A nanobody against an SseB N-terminal domain-containing protein from Desulfuromonas

The site posed a problem of mixed chemistry. Nonpolar side chains from the target's strands and helices lay beside a loop rich in charged residues, whose backbone offered hydrogen bonds. A binder had to cover the greasy surface without depriving the nearby polar groups of partners. The target was an SseB N-terminal domain-containing protein from Desulfuromonas, possibly a single domain of it, and the binder was a 115-residue nanobody. Nothing was measured in a laboratory: the structures were computed, and each outcome was judged from the modelled interface.

Target sequence: MTELDQALADYIEDEQKQGAFYDLVLNTKFYIPVYDEDKENVGKKDIQKDDSIEPVILESEGNHYLMMFENEERLSGWAKEQVSFVVLPGFVIVQMTPEKLYWAMNMGTDYQKQFVPEEISWLKDVVQQNLDEQEGAGEE

Starting nanobody: QVQLVESGGALVQPGGSLRLSCAASGFTFPITIARWYRQAPGKEREWVAGMAIEYNLVSYEDSVKGRFTISRDDARNTVYLQMNSLKPEDTAVYYCNVISRRSYWGQGTQVTVSS

This is the structural model for those sequences.
């Protein structure tokens, strides 16, 4: 059980804990499976690779999901094999998410959660407000 | 002085191609995220493509995937959007957005796809 797992459990039991949960999501580094043409070099992808890397997007019942995992063990457990991935903080993932995309976090564990596009849109607003506060800090 | 200068918007026929450029200058901190948005008349602005530069990770809106490619030239500090197989529904003003501790927007460049 991780700090994020506990925060999710707390939020489920007490709606007033939502702020703590979402703050952790934005600041947690997630393992994101990626498409990889090079089957011989499966694993974590290095920063500044020459070719662009795309995240794995899965379709279910007409909805598209970005898969994201708190650690490599959870990712490998879901994939049932070793797969290529990148590690990104939640606030980067939010800024890279198309409007209609869902998130599927920690799927295959007791701590799984799907995020709907409206929820992610709200998180985008939170990140934008944080950026705006950095700009506006100072004397009035 | 921070500047984002967009270029490359034009009138093209359906099936044509364009390359948009967003040249960045005057930034003190590294650009960490670059994005392209578009806004058609009477519609909300929508996300088209993005790049998390440190991670070389790209993502696309479904309707442009396979047709549009975001890329970056580090030496020129320029972000590109290669647009192929253009359709009339791609007609919009295209905006460059970057994150460098703050969010910055370009002025937009008009893309029109018409017979």
């Amino acid at each position: 059980m991780t700090e994020l797992d506990q925060a999710l459990a707390d939020y489920i039991e007490d709606e007033q804990k939502q702020g703590a949960f979402y703050d952790l999501v934005l600041n947690t580094k997630f393992y994101i499976p990626v498409y990889d043409e090079d089957k011989e070099n499966v694993g974590k992808k290095d920063i500044q690779k020459d070719d662009s890397i795309e995240p794995v997007i899965l379709e279910s019942e007409g909805n598209h999901y970005l898969m994201m995992f708190e650690n490599e063990e959870r990712l490998s457990g879901w994939a049932k094999e070793q797969v290529s991935f990148v590690v990104l903080p939640g606030f980067v993932i939010v800024q890279m998410t198309p409007e209609k995309l869902y998130w599927a976090m920690n799927m295959g564990t007791d701590y799984q959660k799907q995020f709907v596009p409206e929820e992610i849109s709200w998180l985008k607003d939170v990140v934008q407000q944080n950026l705006d506060e950095q700009e506006g800090a100072g004397e009035e | 002085q921070v500047q984002l200068v967009e270029s490359g918007g034009a009138l093209v026929q359906p099936g044509g191609s364009l390359r948009l450029s967003c040249a960045a200058s005057g930034f003190t901190f590294p650009i960490t995220i670059a994005r392209w948005y578009r806004q058609a008349p009477g519609k909300e602005r929508e996300w088209v493509a993005g790049m998390a530069i440190e991670y070389n990770l790209v993502s696309y809106e479904d309707s442009v995937k396979g047709r549009f490619t975001i890329s970056r030239d580090d030496a020129r500090n320029t972000v590109y959007l290669q647009m192929n197989s253009l359709k009339p529904e791609d007609t919009a003003v295209y905006y460059c957005n970057v994150i460098s501790r703050r969010s910055y927007w370009g002025q937009g460049t008009q893309v029109t796809v018409s017979s």

Residues are numbered sequentially along each chain, not by an antibody scheme. At the start, the binder's CDR2 lay along the target's loop from K49 to P55 and reached its L88 and M96. CDR1 met the target helix bearing V92 and Q95, framework residue W47 rested on the target's M96 and P98, and R102 in CDR3 reached the target's E135. Every swap below was made in the binder, on the best design so far, initially this one.

1. The first mutant carried R35Y in CDR1, and its predicted affinity fell steeply. R35 had donated a hydrogen bond to the backbone of the target's Q95, whereas with tyrosine the complex could not be modelled reliably. A rigid ring probably could not put a donor where arginine's long, flexible chain had placed one. R35 was retained.

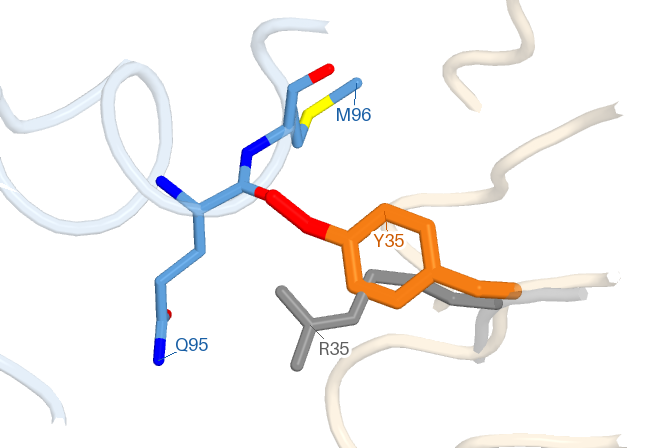
R35Y beside the target's Q95 and M96, with the old side chain in gray, the new one in orange and target residues in blue. Each close-up shows one of several predicted models, with close polar atoms joined by dashes; the description keeps to bonds found in a majority of the models.

2. Per the model, binding after Y55L and L57N, both in CDR2, moved far downward. Y55 had leaned on the target's L88, and L57 on its I53, E54 and P55; the mutant had no dependable placement. One swap removed an aromatic face and the other put a polar amide on a partly nonpolar surface, so either could have been responsible. Neither was kept.

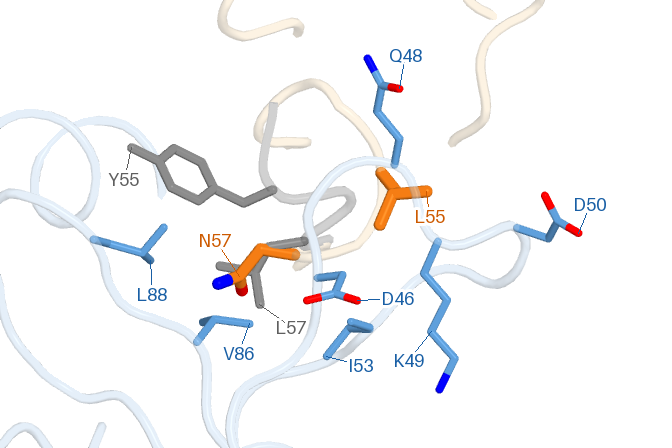
L57N and Y55L, laid onto the earlier design's pose, near the target's I53, V86 and L88.

3. With N56H in CDR2 and R101E in CDR3, the binder was expected to outbind the best design so far. H56 preserved the asparagine's hydrogen bonds to the backbone of the target's K49, D51 and I53, and added packing against its I47 and K49. An imidazole can hydrogen-bond much as an amide does while offering a broader face. Position 101 only grazed the target's L131 and Q134, before and after. The contacts pointed to histidine, but the swaps were not tested separately. Both were carried forward.

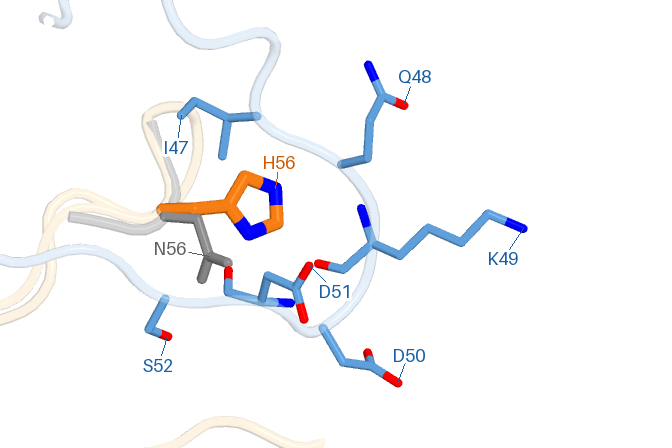
N56H beside the target's loop from I47 to S52.

4. The binder was next modified through V58T in CDR2, and its computed affinity dropped sharply. V58 had lain against the target's S52 and E54 while its main chain hydrogen-bonded to the target's I53. The mutant gave no trustworthy complex. Threonine has nearly the shape of valine, so the likely cost was a hydroxyl replacing a methyl where water was partly excluded. Valine stayed.

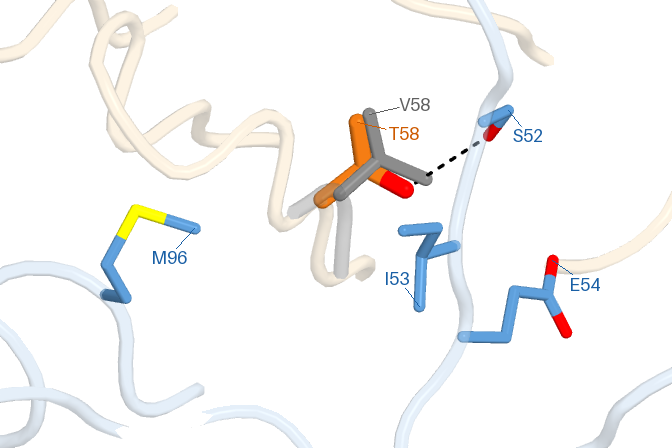
V58T with the target's S52, I53, E54 and M96.

5. In the model, binding after G50F in CDR2 declined greatly. G50 had made only glancing contact with the target's M96, and the phenylalanine mutant could not be placed with confidence. A ring might seem a natural partner for methionine, but the space above this glycine was probably too small for one. The swap was discarded.

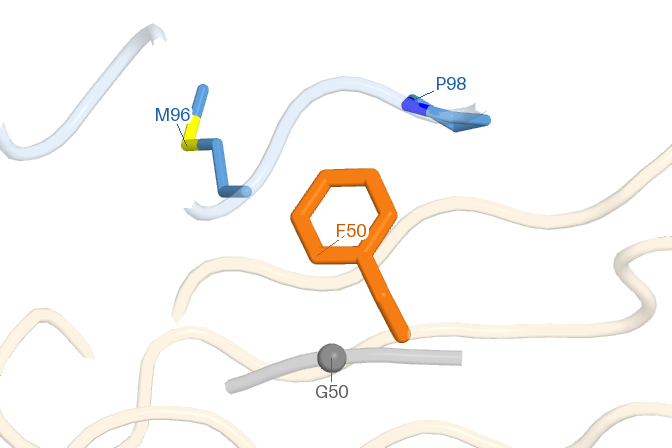
G50F near the target's M96 and P98.

6. With Y55R, the binder was predicted to fall far short of the best design so far. In that design Y55 covered both L88 and V92 of the target, while arginine yielded no reliable arrangement. These aliphatic side chains suit a flat ring and offer nothing to compensate a charge, which may explain the loss. Tyrosine was retained.

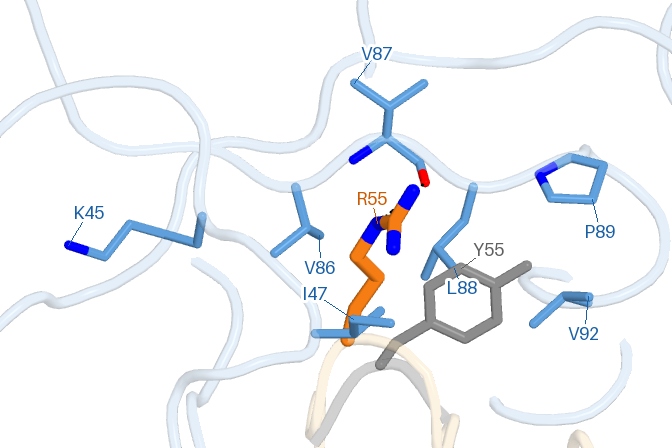
Y55R near the target's L88, P89 and V92.

7. Y55F and E101D were introduced together, and modelled affinity fell a long way. The tyrosine's contacts with the target's L88 and V92, and the glutamate's faint ones with its L131 and Q134, gave way to an uncertain complex. Both swaps were conservative, removing a hydroxyl and a methylene respectively. No hydrogen bond to the target had been seen for that hydroxyl, and the contacts did not explain so large a loss. Both were dropped.

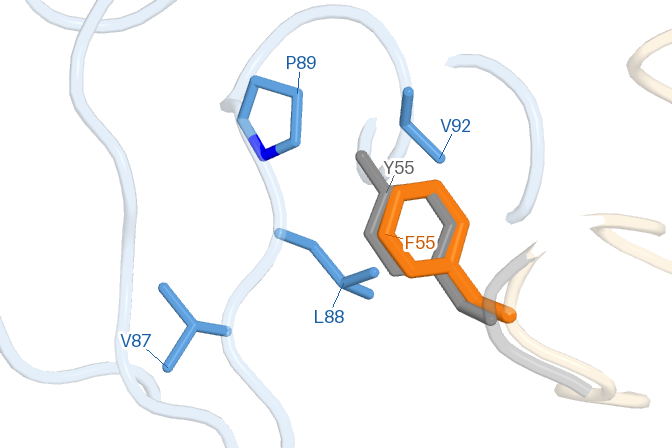
Y55F with the target's V87, L88, P89 and V92.

8. Computed binding after G50W and Y55M moved steeply downward, and no credible pose emerged. Tryptophan put still more bulk beside the target's M96 than phenylalanine had in mutant 5, while methionine replaced the ring over the target's L88 and V92 with a flexible chain. Crowding at position 50 might have sufficed, but the effects could not be separated. Neither swap survived.

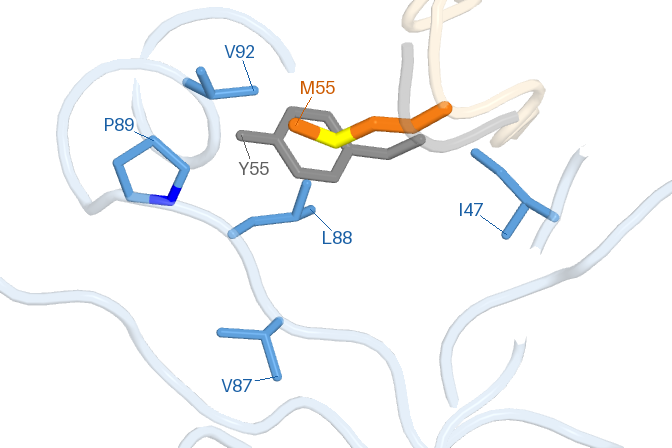
Y55M near the target's I47, L88 and V92.

9. Carrying Y55L alone, the binder was expected to underperform the best design so far by a wide margin. Leucine still met the target's L88, but lost V92 and touched D46 and V86 instead. Elsewhere, the binder's H56 gained contact with the target's Q48, and its W47 lost the target's M96. Hydrophobicity alone evidently did not suffice; tyrosine's reach and shape may have helped seat the wider interface. Y55 stayed.

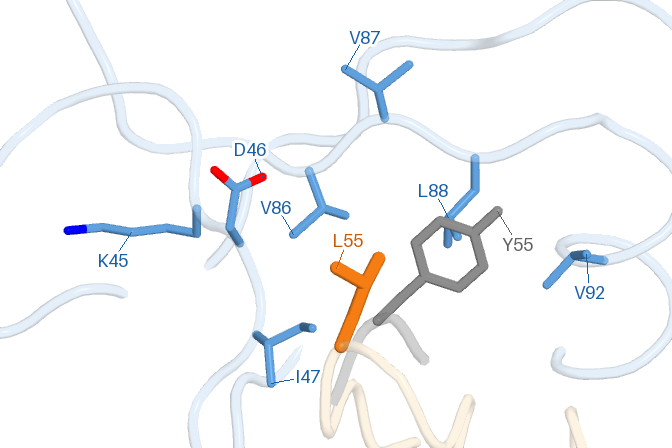
Y55L among the target's D46, V86, L88 and V92.

10. Through M51F in CDR2 and I99L in CDR3, predicted affinity decreased markedly. M51 had brushed the target's S52 and M96, and F51 brushed only M96. I99 had sat firmly against the target's L131, whereas L99 made only light contact with L131 and Q95. The binder also settled differently on the target. Either the bulkier ring or the altered branching could have displaced it, and both swaps were set aside.

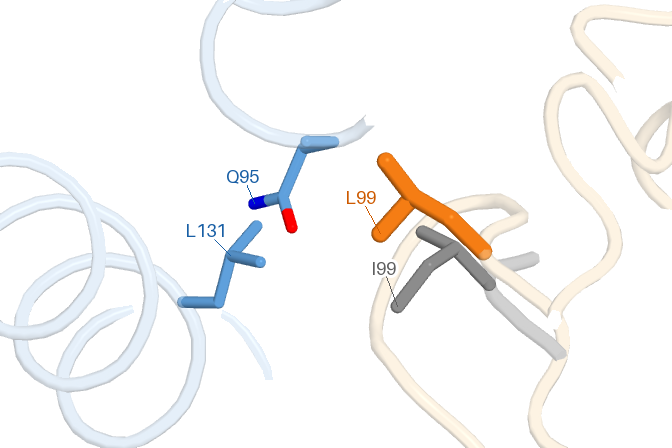
I99L with the target's Q95 and L131.

11. Per the model, binding after I99Q was far weaker. The contact between the binder's isoleucine and the target's L131 gave way to a complex that could not be confidently modelled. An amide is a poor partner for leucine, and together with mutant 10 this suggested a preference for isoleucine's compact, nonpolar shape. I99 was kept.

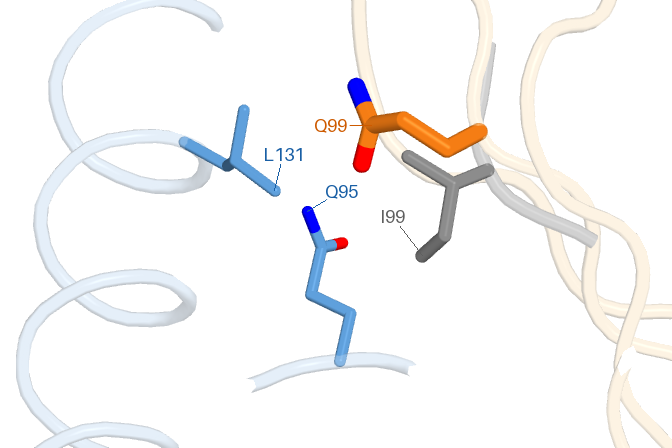
I99Q with the target's Q95 and L131.

12. With S59D in CDR2, the binder was predicted to trail the best design so far badly. S59 had hydrogen-bonded to the backbone of the target's M96, and the mutant had no convincing placement. Serine's hydroxyl can donate to a carbonyl, but an ionized aspartate cannot, and its charge would probably have been unwelcome among the target's P55, M96 and P98. The swap was rejected.

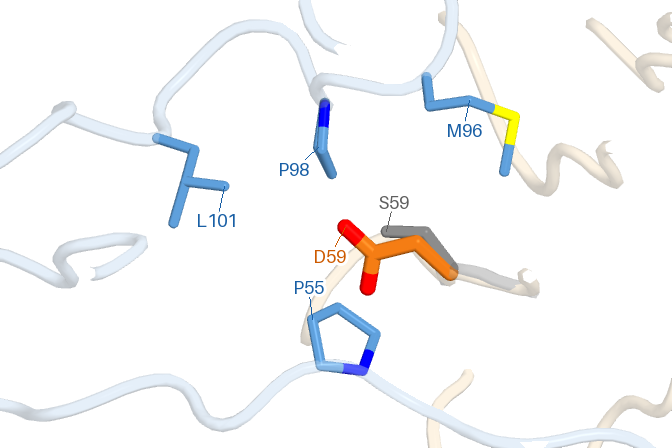
S59D, laid onto the earlier design's pose, near the target's P55, M96, P98 and L101.

13. The same position was modified through S59T, and computed affinity rose. Threonine kept the hydrogen bond to the backbone of the target's M96 and added packing against P55, M96 and P98. The binder's K65 also formed a salt bridge with the target's E54. The added methyl apparently filled nonpolar space while the hydroxyl went on doing its job. This mutant became the best design so far.

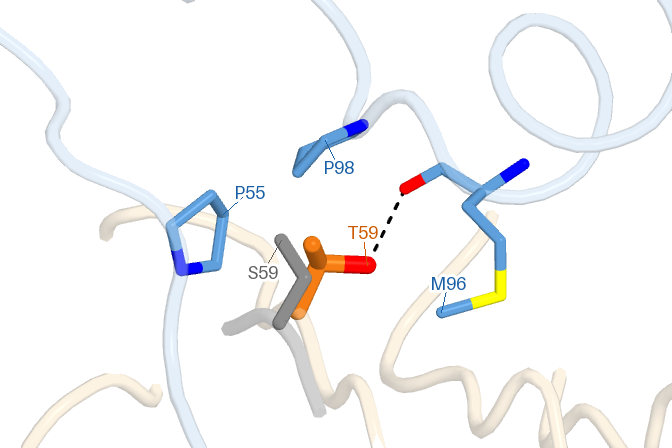
S59T among the target's P55, M96 and P98.

14. Modelled binding after G50N and L57I, both in CDR2, moved far downward. G50 had lain just within reach of the target's M96, and L57 against its I53, E54 and P55; the mutant's pose was unreliable. Asparagine added bulk and polarity where every replacement for glycine had accompanied a loss, and isoleucine moved a branch closer to the backbone. Neither could be singled out, and neither was kept.

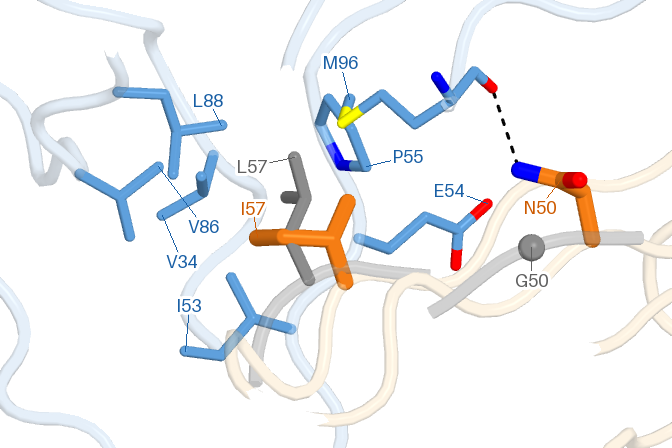
L57I and G50N near the target's I53, E54, P55 and M96.

15. With L57F, the binder was expected to outbind the best design so far. Leucine had lain along the target's I53, E54 and P55. Phenylalanine kept P55 and exchanged the others for I32, V86, L88 and M96, a nonpolar cluster drawn from strands and a helix. The binder's R102 gained a salt bridge with the target's E135, while its K65 lost the one with E54. The ring probably succeeded by burying hydrophobic surface beyond leucine's reach. The swap was kept.

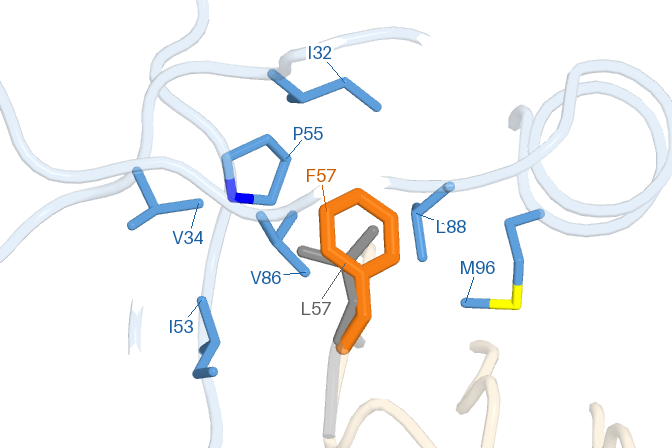
L57F among the target's I32, P55, V86, L88 and M96.

The best design overall was mutant 15, which carried N56H, L57F, S59T and R101E. Its interface was modelled with confidence, and it was predicted to bind far better than the starting nanobody.

Final nanobody: QVQLVESGGALVQPGGSLRLSCAASGFTFPITIARWYRQAPGKEREWVAGMAIEYHFVTYEDSVKGRFTISRDDARNTVYLQMNSLKPEDTAVYYCNVISERSYWGQGTQVTVSS

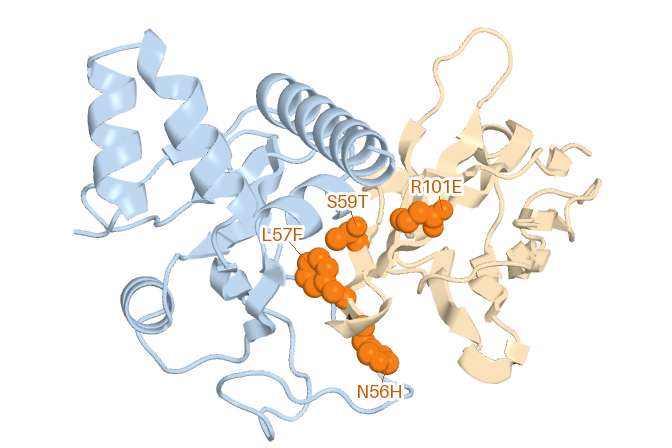
The whole final complex, with the target in pale blue, the binder in pale orange and the side chains that differ from the start as orange spheres.

The predictions favored a binder whose CDR2 combined backbone hydrogen bonds with closely fitted nonpolar contacts. They favored tyrosine at binder position 55, over the target's L88 and V92; phenylalanine at 57, in the cluster around the target's I32, V86, L88 and M96; and threonine at 59, bonding to the backbone of the target's M96 while meeting its P55 and P98. The binder's H56 and V58 held the target's loop through main-chain bonds to I53, although histidine's benefit was never separated from that of R101E. Outside CDR2, the predictions favored arginine at 35 for the backbone of the target's Q95, and isoleucine at 99, which met the target's L131 earlier and Q95 in the final model. The binder's W47, over the target's Q95 to P98, and R102, paired with its E135, also contributed contacts but were never varied.

The predictions disfavored bulk at binder position 50, polar side chains at 58 and 99, a carboxylate at 59, and tyrosine in place of R35. Every mutant that gave up Y55 was also predicted to bind far more weakly. On this target, the model rewarded side chains that extended onto neighboring nonpolar surface while leaving the backbone pairing intact.